# Reading a Binder Interface, One Substitution at a Time

A phenylalanine sits in a surface loop of this target, its greasy aromatic ring within reach of a partner. The target is a biotin-dependent enzyme from Rikenellaceae, and the sequence shown may be only one domain of it. The binder is a small helical protein of 81 residues.

No laboratory binding measurements inform what follows: the structures and the effects of every substitution are computed.

Target sequence: MSKKEELNPDYTTFIIDDTKYETIVPTKVSNRKAWERPNPNMITSFLPGTILELYVKEGDVVKAGDKLLLFEAMKMHTAITAPFDATVKAIKISTGDKVPKGELLIELK

Starting binder sequence: SRRREFIAYARMQLQYLPAQLKDAAEEFLRRLRNASRREARRLFRDFVRRVLRFARRNDLDVDILRDSFRDLFRPLEYYFQ

In silico complex, binder last:
């Protein structure tokens, strides 16, 4: 038997670099809730990292593509931008903060 | 559509990748829009391999990337029917 993976009938599994990834196969999904998009107004971190700069303040009006913050992950810097036209409702972090994966950084409205 | 919503969310999350990978991420997401389930799996596999290769070449933490990608793309086949 291959030791790289063992298939689960409710999941599709594949191996990348000896790492197993599982996805949900819709075998019993006719009456199930679909994946629901997380609240798009909540800007959360995909990776753990450090907040290097903030380009906005609470109450600012932003357009899609406007820079919100500079994020450091994996020793590299990337600007995080507004996904759509919005107003900055709340800023939950400060410059210099180290944040875990999934941390709420900025709330839009 | 749920596929379009997923792709929009994934685009937000993939902004956190290094700049060197952003063009690859955008191409991957663009191709996902109309991909079959089988094509989506291949596109994801190829994209993740490219990201992990980049991470190893640059001595970056591969396990963190694996965990984040696992969480983000768990619903992949659910919405690409």
């Amino acid at each position: 038997m291959s030791k790289k993976e063992e298939l689960n009938p409710d999941y599709t599994t594949f191996i990348i670099d000896d790492t197993k990834y599982e996805t949900i196969v819709p075998t019993k999904v006719s009456n199930r809730k679909a994946w629901e998009r997380p609240n798009p107004n909540m800007i959360t971190s995909f990776l753990p990292g450090t907040i290097l700069e903030l380009y906005v303040k609470e109450g600012d009006v932003v357009k899609a593509g406007d820079k919100l913050l500079l994020f450091e992950a994996m020793k590299m810097h990337t600007a995080i931008t507004a996904p759509f036209d919005a107003t900055v409702k709340a800023i939950k972090i400060s410059t210099g903060d180290k944040v875990p994966k999934g941390e709420l950084l900025i709330e839009l409205k | 559509s749920r596929r379009r919503e997923f792709i929009a969310y994934a685009r937000m999350q993939l902004q956190y990748l290094p700049a060197q990978l952003k063009d690859a991420a955008e191409e991957f997401l663009r191709r996902l829009r109309n991909a079959s389930r089988r094509e989506a799996r291949r596109l994801f596999r190829d994209f993740v391999r490219r990201v992990l290769r980049f991470a190893r070449r640059n001595d970056l933490d591969v396990d963190i990337l694996r965990d984040s990608f696992r969480d983000l793309f768990r619903p992949l086949e659910y919405y690409f029917q």

The phenylalanine is target F46. In the starting model, it is approached by the binder's first helix, through Q13, L14 and Y16, and by its last, through S68, F69 and L72. Further out, target W35 meets binder residues at both ends of the chain, and target K101 pairs with binder D71.

Each trial below changes the parent, meaning the best design so far. A change is carried forward only if it is predicted to improve on that parent.

## Trial 1: Q15->L

Binder Q15 lies in helix 1. Its side chain hydrogen-bonds to target T81, including the T81 backbone, while its own backbone bonds to T78. The substitution puts a leucine here.

By the model's reckoning, the Q15->L variant is a far weaker binder than the parent, which stays unchanged. L15 only grazes T78, I80 and T81. Leucine is similar in size but cannot hydrogen-bond through its side chain, which probably explains much of the loss.

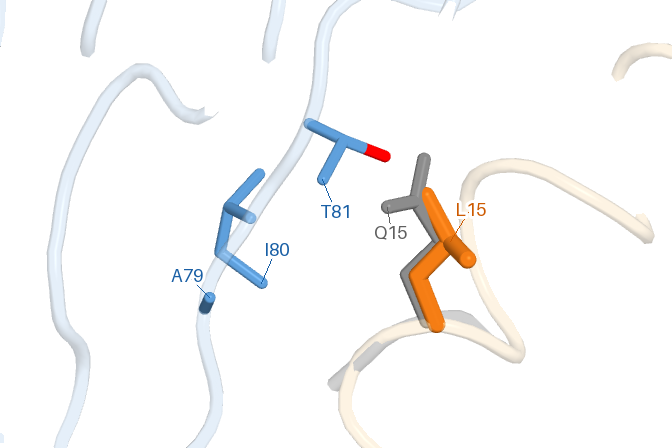
Q15->L beside target residues A79, I80 and T81, with the old side chain in gray, the new one in orange and the target in blue. Each close-up shows one of several predicted models, with close polar atoms joined by dashes; the text follows the consensus of the predictions, so the two can differ.

## Trial 2: Y16->F

Y16, also in helix 1, reaches into a pocket lined by target T44, S45, F46, L47, F71, I80 and L105, and its side chain hydrogen-bonds to the T44 backbone. Phenylalanine keeps the ring and drops the hydroxyl.

When Y16->F is introduced into the parent, predicted binding is left essentially unchanged, so Y16 stays. F16 still touches most of the same residues, though not L47, and the hydrogen bond to T44 is gone. The retained aromatic ring is the likely reason so little changes.

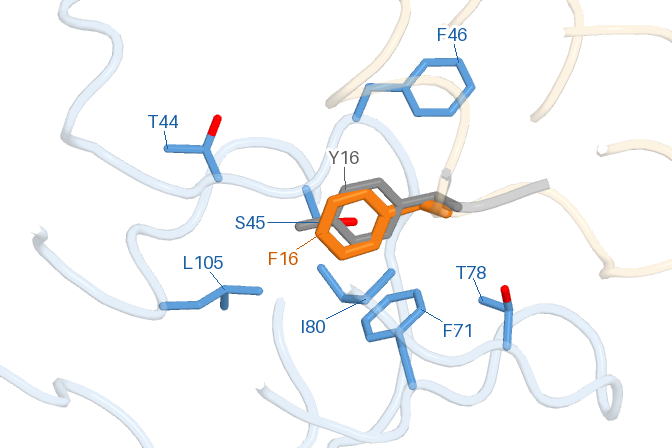
Y16->F with target residues T44, S45, F46, F71, T78, I80 and L105.

## Trial 3: E77->M

E77 is near the end of helix 4, at the edge of the interface, where it makes only slight contact with target T12 and V25. Methionine replaces its negative charge with a flexible, nonpolar chain.

Predicted consequence of E77->M: binding is preserved at about the same level, and the parent is kept. M77 now rests against target T23, while Y16 loses its contact with L105. A modest gain at the rim may be offset by that small loss.

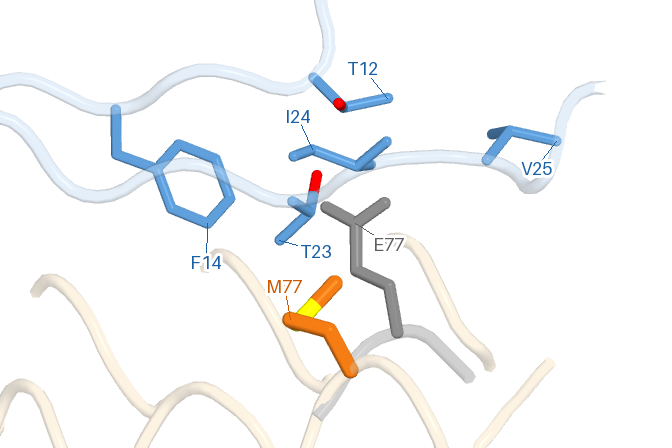
E77->M with target residues T12, F14, T23, I24 and V25.

## Trial 4: L14->N

L14 in helix 1 lies against target F46, one nonpolar side chain against another. Asparagine is somewhat smaller and distinctly polar.

Per the model, L14->N probably impairs recognition of the target, and by a large margin; the parent stands. N14 has no lasting contact with the target, the binder settles differently, and contacts from Y16 to L105 and from R45 to I16 disappear. A polar amide is a poor match for the phenylalanine ring, a plausible cause of the loss.

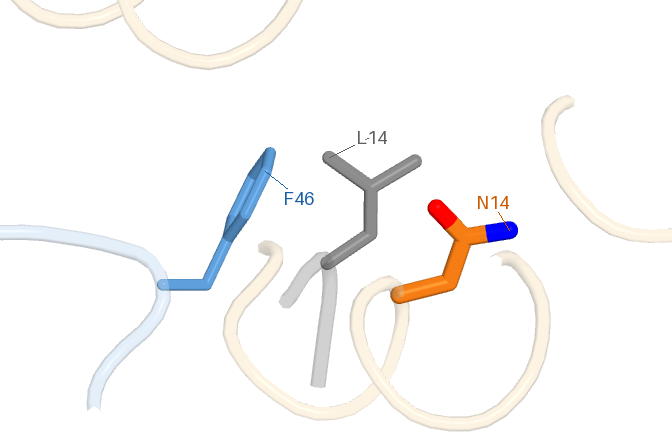
L14->N with target residue F46.

## Trial 5: R2->K

R2, near the start of helix 1, lightly brushes target A34 and W35. Lysine keeps the positive charge on a differently shaped side chain.

With R2->K, the binder appears to bind the target about as tightly as before, so the parent is retained. K2 makes similarly faint contact with W35 and E36. Preserved charge at a lightly used position fits the neutral prediction.

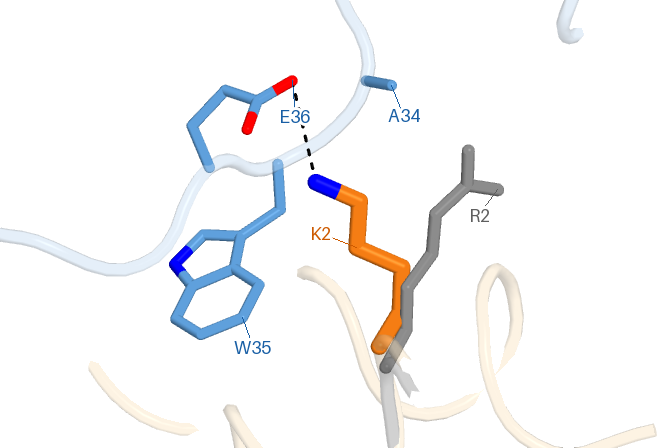
R2->K with target residues A34, W35 and E36.

## Trial 6: R56->H

R56, in helix 3, forms a salt bridge with target D17. Histidine is shorter and often uncharged at neutral pH.

For the binder in complex with the target, R56->H is predicted to be an affinity-neutral change, and R56 remains in the parent. H56 comes only marginally near target L7, the salt bridge is lost, and the binder shifts its placement. The listed contacts do not explain why losing the charge pair costs so little.

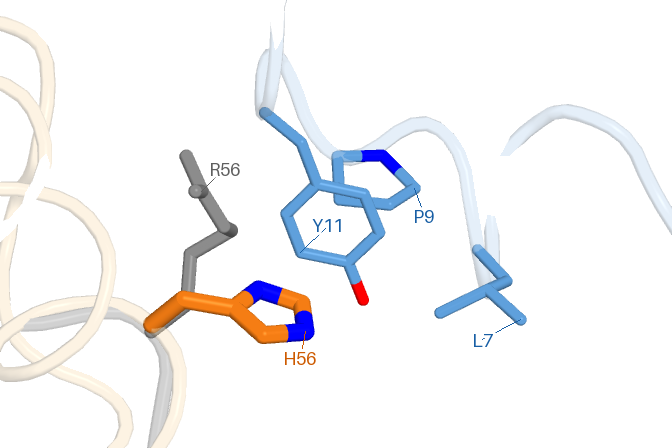
R56->H with target residues L7, P9 and Y11, the old binder laid onto the new pose.

## Trial 7: R66->Y

R66 in helix 4 hydrogen-bonds to target T19 and lies along T19 and Y21. Tyrosine exchanges its charge for an aromatic ring with a hydroxyl.

By the model's reckoning, the R66->Y variant is about as good a binder as the parent, which does not change. Y66 contacts Y21 and E22 and hydrogen-bonds to the E22 backbone. Elsewhere, R53 and V62 gain contacts, while Y16, F44 and R45 lose some. Tyrosine can both stack and hydrogen-bond, so it may simply replace what arginine supplied.

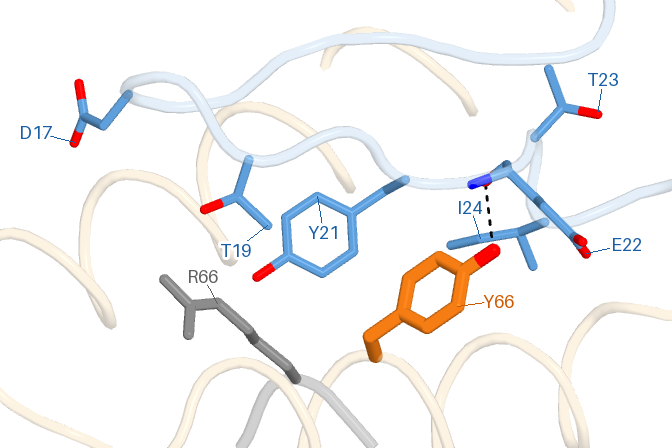
R66->Y with target residues D17, T19, Y21, E22, T23 and I24.

## Trial 8: Q13->W

Q13 in helix 1 rests against target F46. Tryptophan is much larger, aromatic and mostly nonpolar.

When Q13->W is introduced into the parent, predicted binding is greatly weakened, and Q13 stays. W13 still touches F46, and Y9 and M12 now reach it too, but L14 no longer does. E5 also leaves R37, Y16 leaves T44, and the whole binder shifts. The likeliest problem is bulk, with the large side chain disturbing its neighbors.

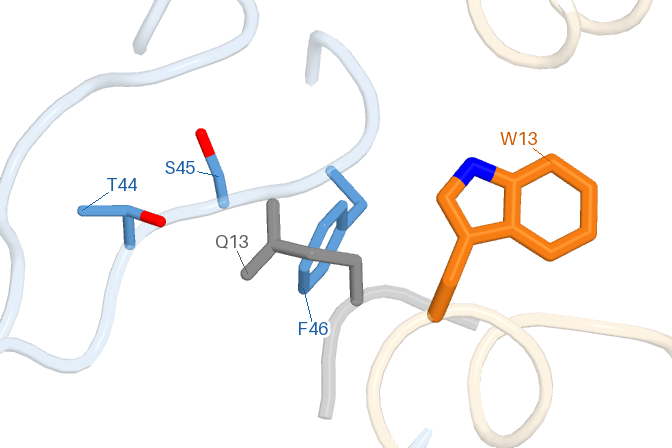
Q13->W with target residues T44, S45 and F46.

## Trial 9: S68->A

S68 in helix 4 also sits against F46, and its side chain hydrogen-bonds to the F46 backbone. Alanine is about as small but has no hydroxyl.

Predicted consequence of S68->A: strengthened binding. The substitution is carried forward, and the parent now has A68. A68 keeps its contact with F46 without the hydrogen bond; E77 gains contact with V25, and Y16 gives up L105. A small nonpolar side chain may simply suit the phenylalanine better than a polar one.

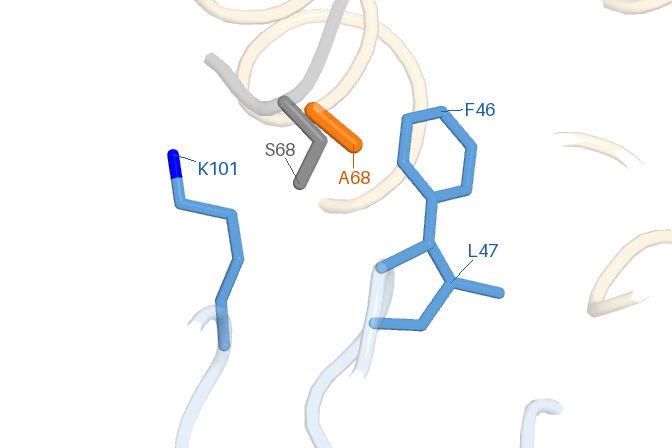
S68->A with target residues F46, L47 and K101.

## Trial 10: Y79->A

Y79, close to the end of helix 4, lies against target W35, ring near ring. Alanine removes nearly all of that side chain.

Per the model, Y79->A probably enhances recognition of the target. It joins S68->A in the parent. A79 has no lasting contact with the target, and E77 lets go of V25. Contacts are lost and none gained, so they do not explain the predicted improvement.

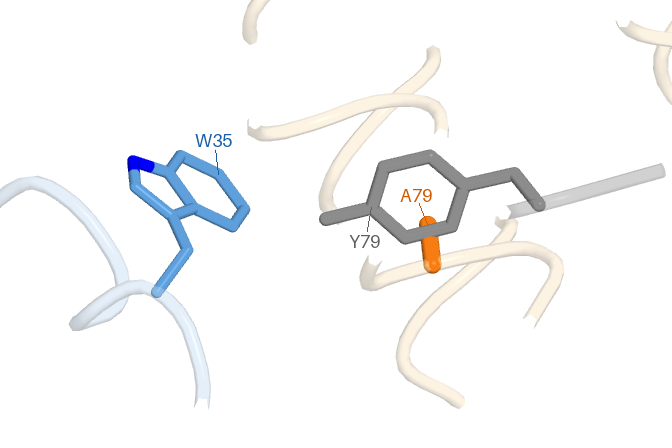
Y79->A with target residue W35.

## Trial 11: L14->F

Position 14 returns, with L14 still against F46 in the parent. This time the replacement is phenylalanine, larger and aromatic but still nonpolar.

With L14->F, the binder appears to bind the target about as tightly as the parent, and L14 is kept. F14 also contacts F46, although the binder shifts, the backbone of Q15 bonds to T78, and R2 comes near the like-charged R37. Keeping a nonpolar side chain against F46 probably matters more here than its exact shape.

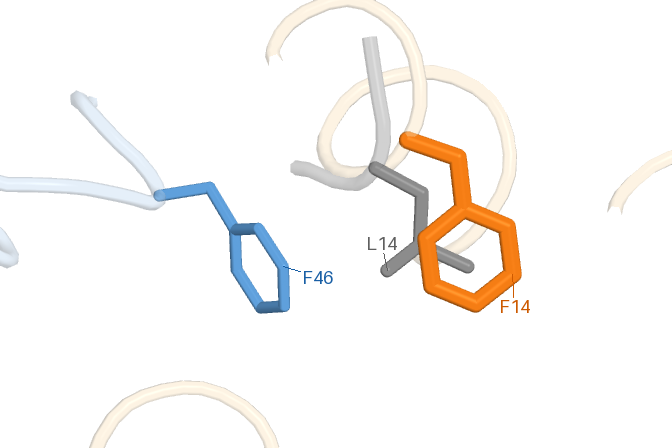
L14->F with target residue F46.

## Trial 12: Y16->M

In the current parent, Y16 touches T44, S45, F46, L47, F71 and I80 and still hydrogen-bonds to the T44 backbone. Methionine is nonpolar and flexible, with no ring.

For the binder in complex with the target, Y16->M is predicted to be an affinity-reducing change, so Y16 remains. M16 keeps S45, F46, F71 and I80 but loses T44 and L47. Since phenylalanine was tolerated here, the missing ring is a likelier culprit than the missing hydroxyl.

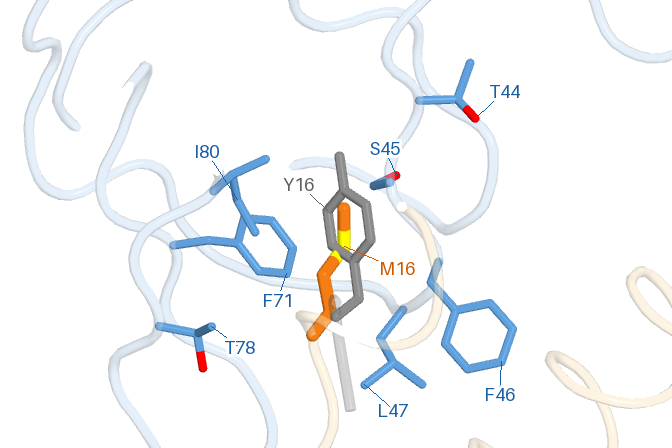
Y16->M with target residues T44, S45, F46, L47, F71, T78 and I80.

## Trial 13: A68->G

A68, carried forward earlier, lies against F46. Glycine removes its methyl group.

By the model's reckoning, the A68->G variant is a weaker binder than the parent, which keeps A68. G68 scarcely meets F46 and K101, even though Q15 and K22 both gain hydrogen bonds to T78. The lost methyl contact is a reasonable explanation, and glycine may also loosen the helix.

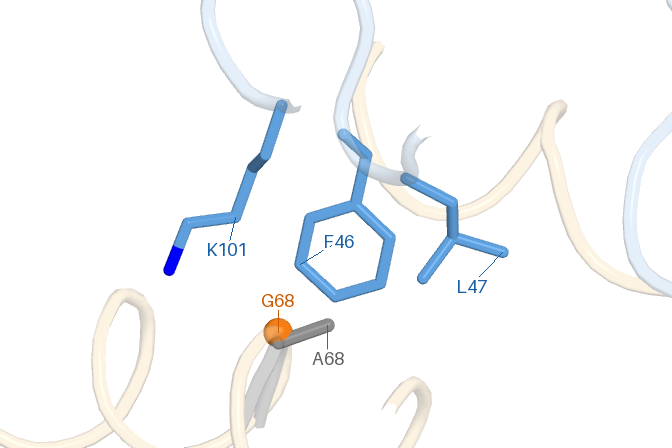
A68->G with target residues F46, L47 and K101.

## Trial 14: Y16->N

Y16 is replaced once more, now by asparagine: small, polar and without a ring. The parent's tyrosine has the same broad set of contacts as in trial 12.

When Y16->N is introduced into the parent, predicted binding is greatly weakened, and the tyrosine stays. N16 hydrogen-bonds to the F46 backbone and touches F46 and L47, but the rest of the pocket is abandoned and the binder shifts. One new hydrogen bond probably cannot replace a large aromatic side chain.

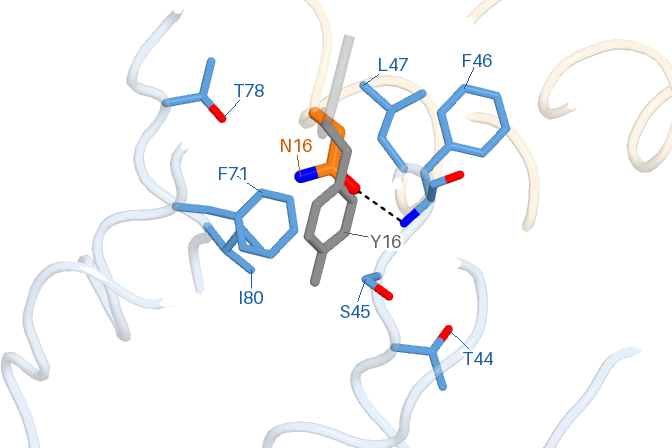
Y16->N with target residues T44, S45, F46, L47, F71, T78 and I80.

## Trial 15: Q13->T

Q13 still lies against F46. Threonine is shorter and branched, and keeps some polarity.

Predicted consequence of Q13->T: much weaker binding, so Q13 is retained. T13 still touches F46, and the Q15 backbone gains a hydrogen bond to T78. These contacts do not account for so large a loss; threonine's shorter reach is one possibility.

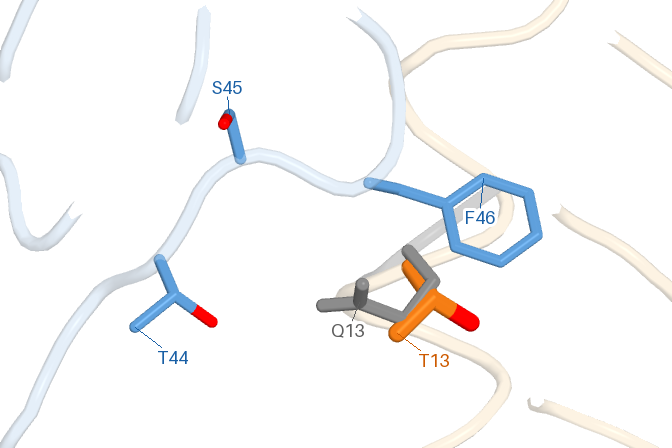
Q13->T with target residues T44, S45 and F46.

## Trial 16: A68->L

Leucine now replaces A68 against F46, adding nonpolar bulk.

Per the model, A68->L probably impairs recognition of the target severely, and A68 stays in the parent. L68 turns to L47 instead of F46, F69 and L72 also lose F46, and Y16 loses T44. Leucine is probably too large for this tight spot.

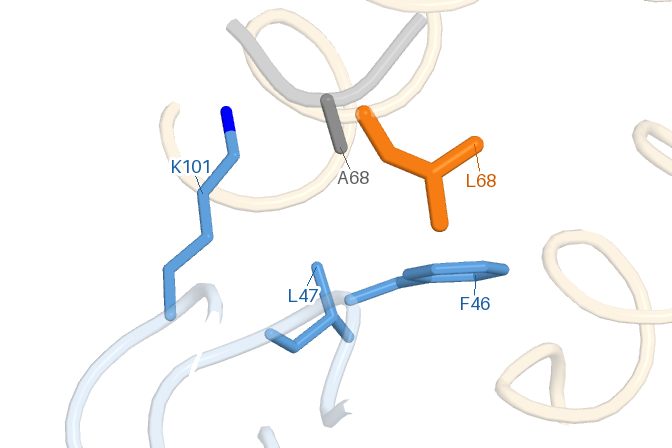
A68->L with target residues F46, L47 and K101.

## Trial 17: D61->E

D61, in the loop before helix 4, makes only glancing contact with target M74. Glutamate carries the same charge on a longer side chain.

With D61->E, the binder appears to bind the target about as tightly as the parent, which is unchanged. E61 meets M74 just as lightly. The same charge in a peripheral spot gives little reason to expect a difference.

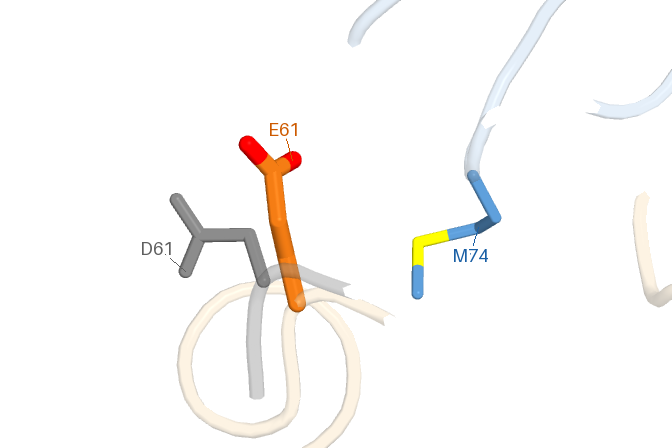
D61->E with target residue M74.

## The design that emerges

The overall best is the starting binder with S68->A/Y79->A, and it is predicted to bind more strongly than the start.

Final binder sequence: SRRREFIAYARMQLQYLPAQLKDAAEEFLRRLRNASRREARRLFRDFVRRVLRFARRNDLDVDILRDAFRDLFRPLEYAFQ

In its model, L14, A68, F69 and L72 gather around F46, Y16 fills its pocket, and Q15 bonds to T81. P75 and Y78 meet W35, while D67 and D71 pair with K101.

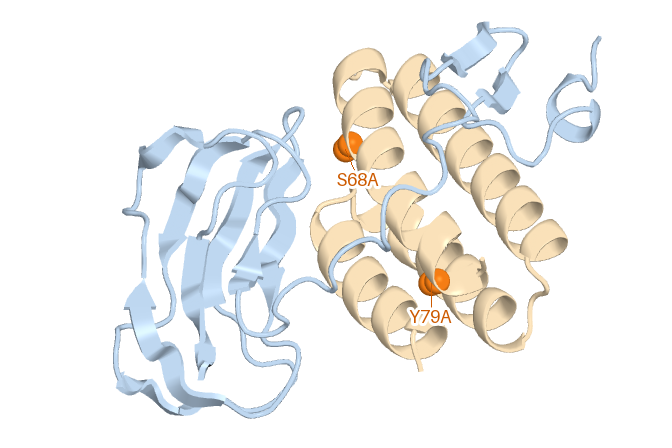
The whole complex, with the target in pale blue, the binder in pale orange and the side chains that differ from the start shown as orange spheres.

## What this target wants from a binder

The predictions favor a close, mostly nonpolar fit around target F46. Position 14 wants a nonpolar side chain: leucine and phenylalanine look equivalent, while asparagine is costly. Position 68 wants something small: alanine is favored over serine, glycine falls short, and leucine is far too much.

Position 16 wants an aromatic ring in the pocket beside F46. Tyrosine and phenylalanine perform alike, methionine is worse, and asparagine is much worse. Position 15 favors glutamine, whose side chain can hydrogen-bond to T81, though leucine is the only alternative tried. Position 13 also favors glutamine; both tryptophan and threonine are predicted to cost a great deal, for reasons the contacts only partly suggest.

The edge is more forgiving. Positions 2, 56, 61, 66 and 77 each accept the one substitution tried, even where a salt bridge disappears. At position 79, alanine is favored over tyrosine despite losing contact with W35, a reminder that more contact does not always mean stronger predicted binding.

The main things to avoid are polar replacements at positions 14 and 16, bulk at positions 13 and 68, and the loss of glutamine's hydrogen bonds at position 15.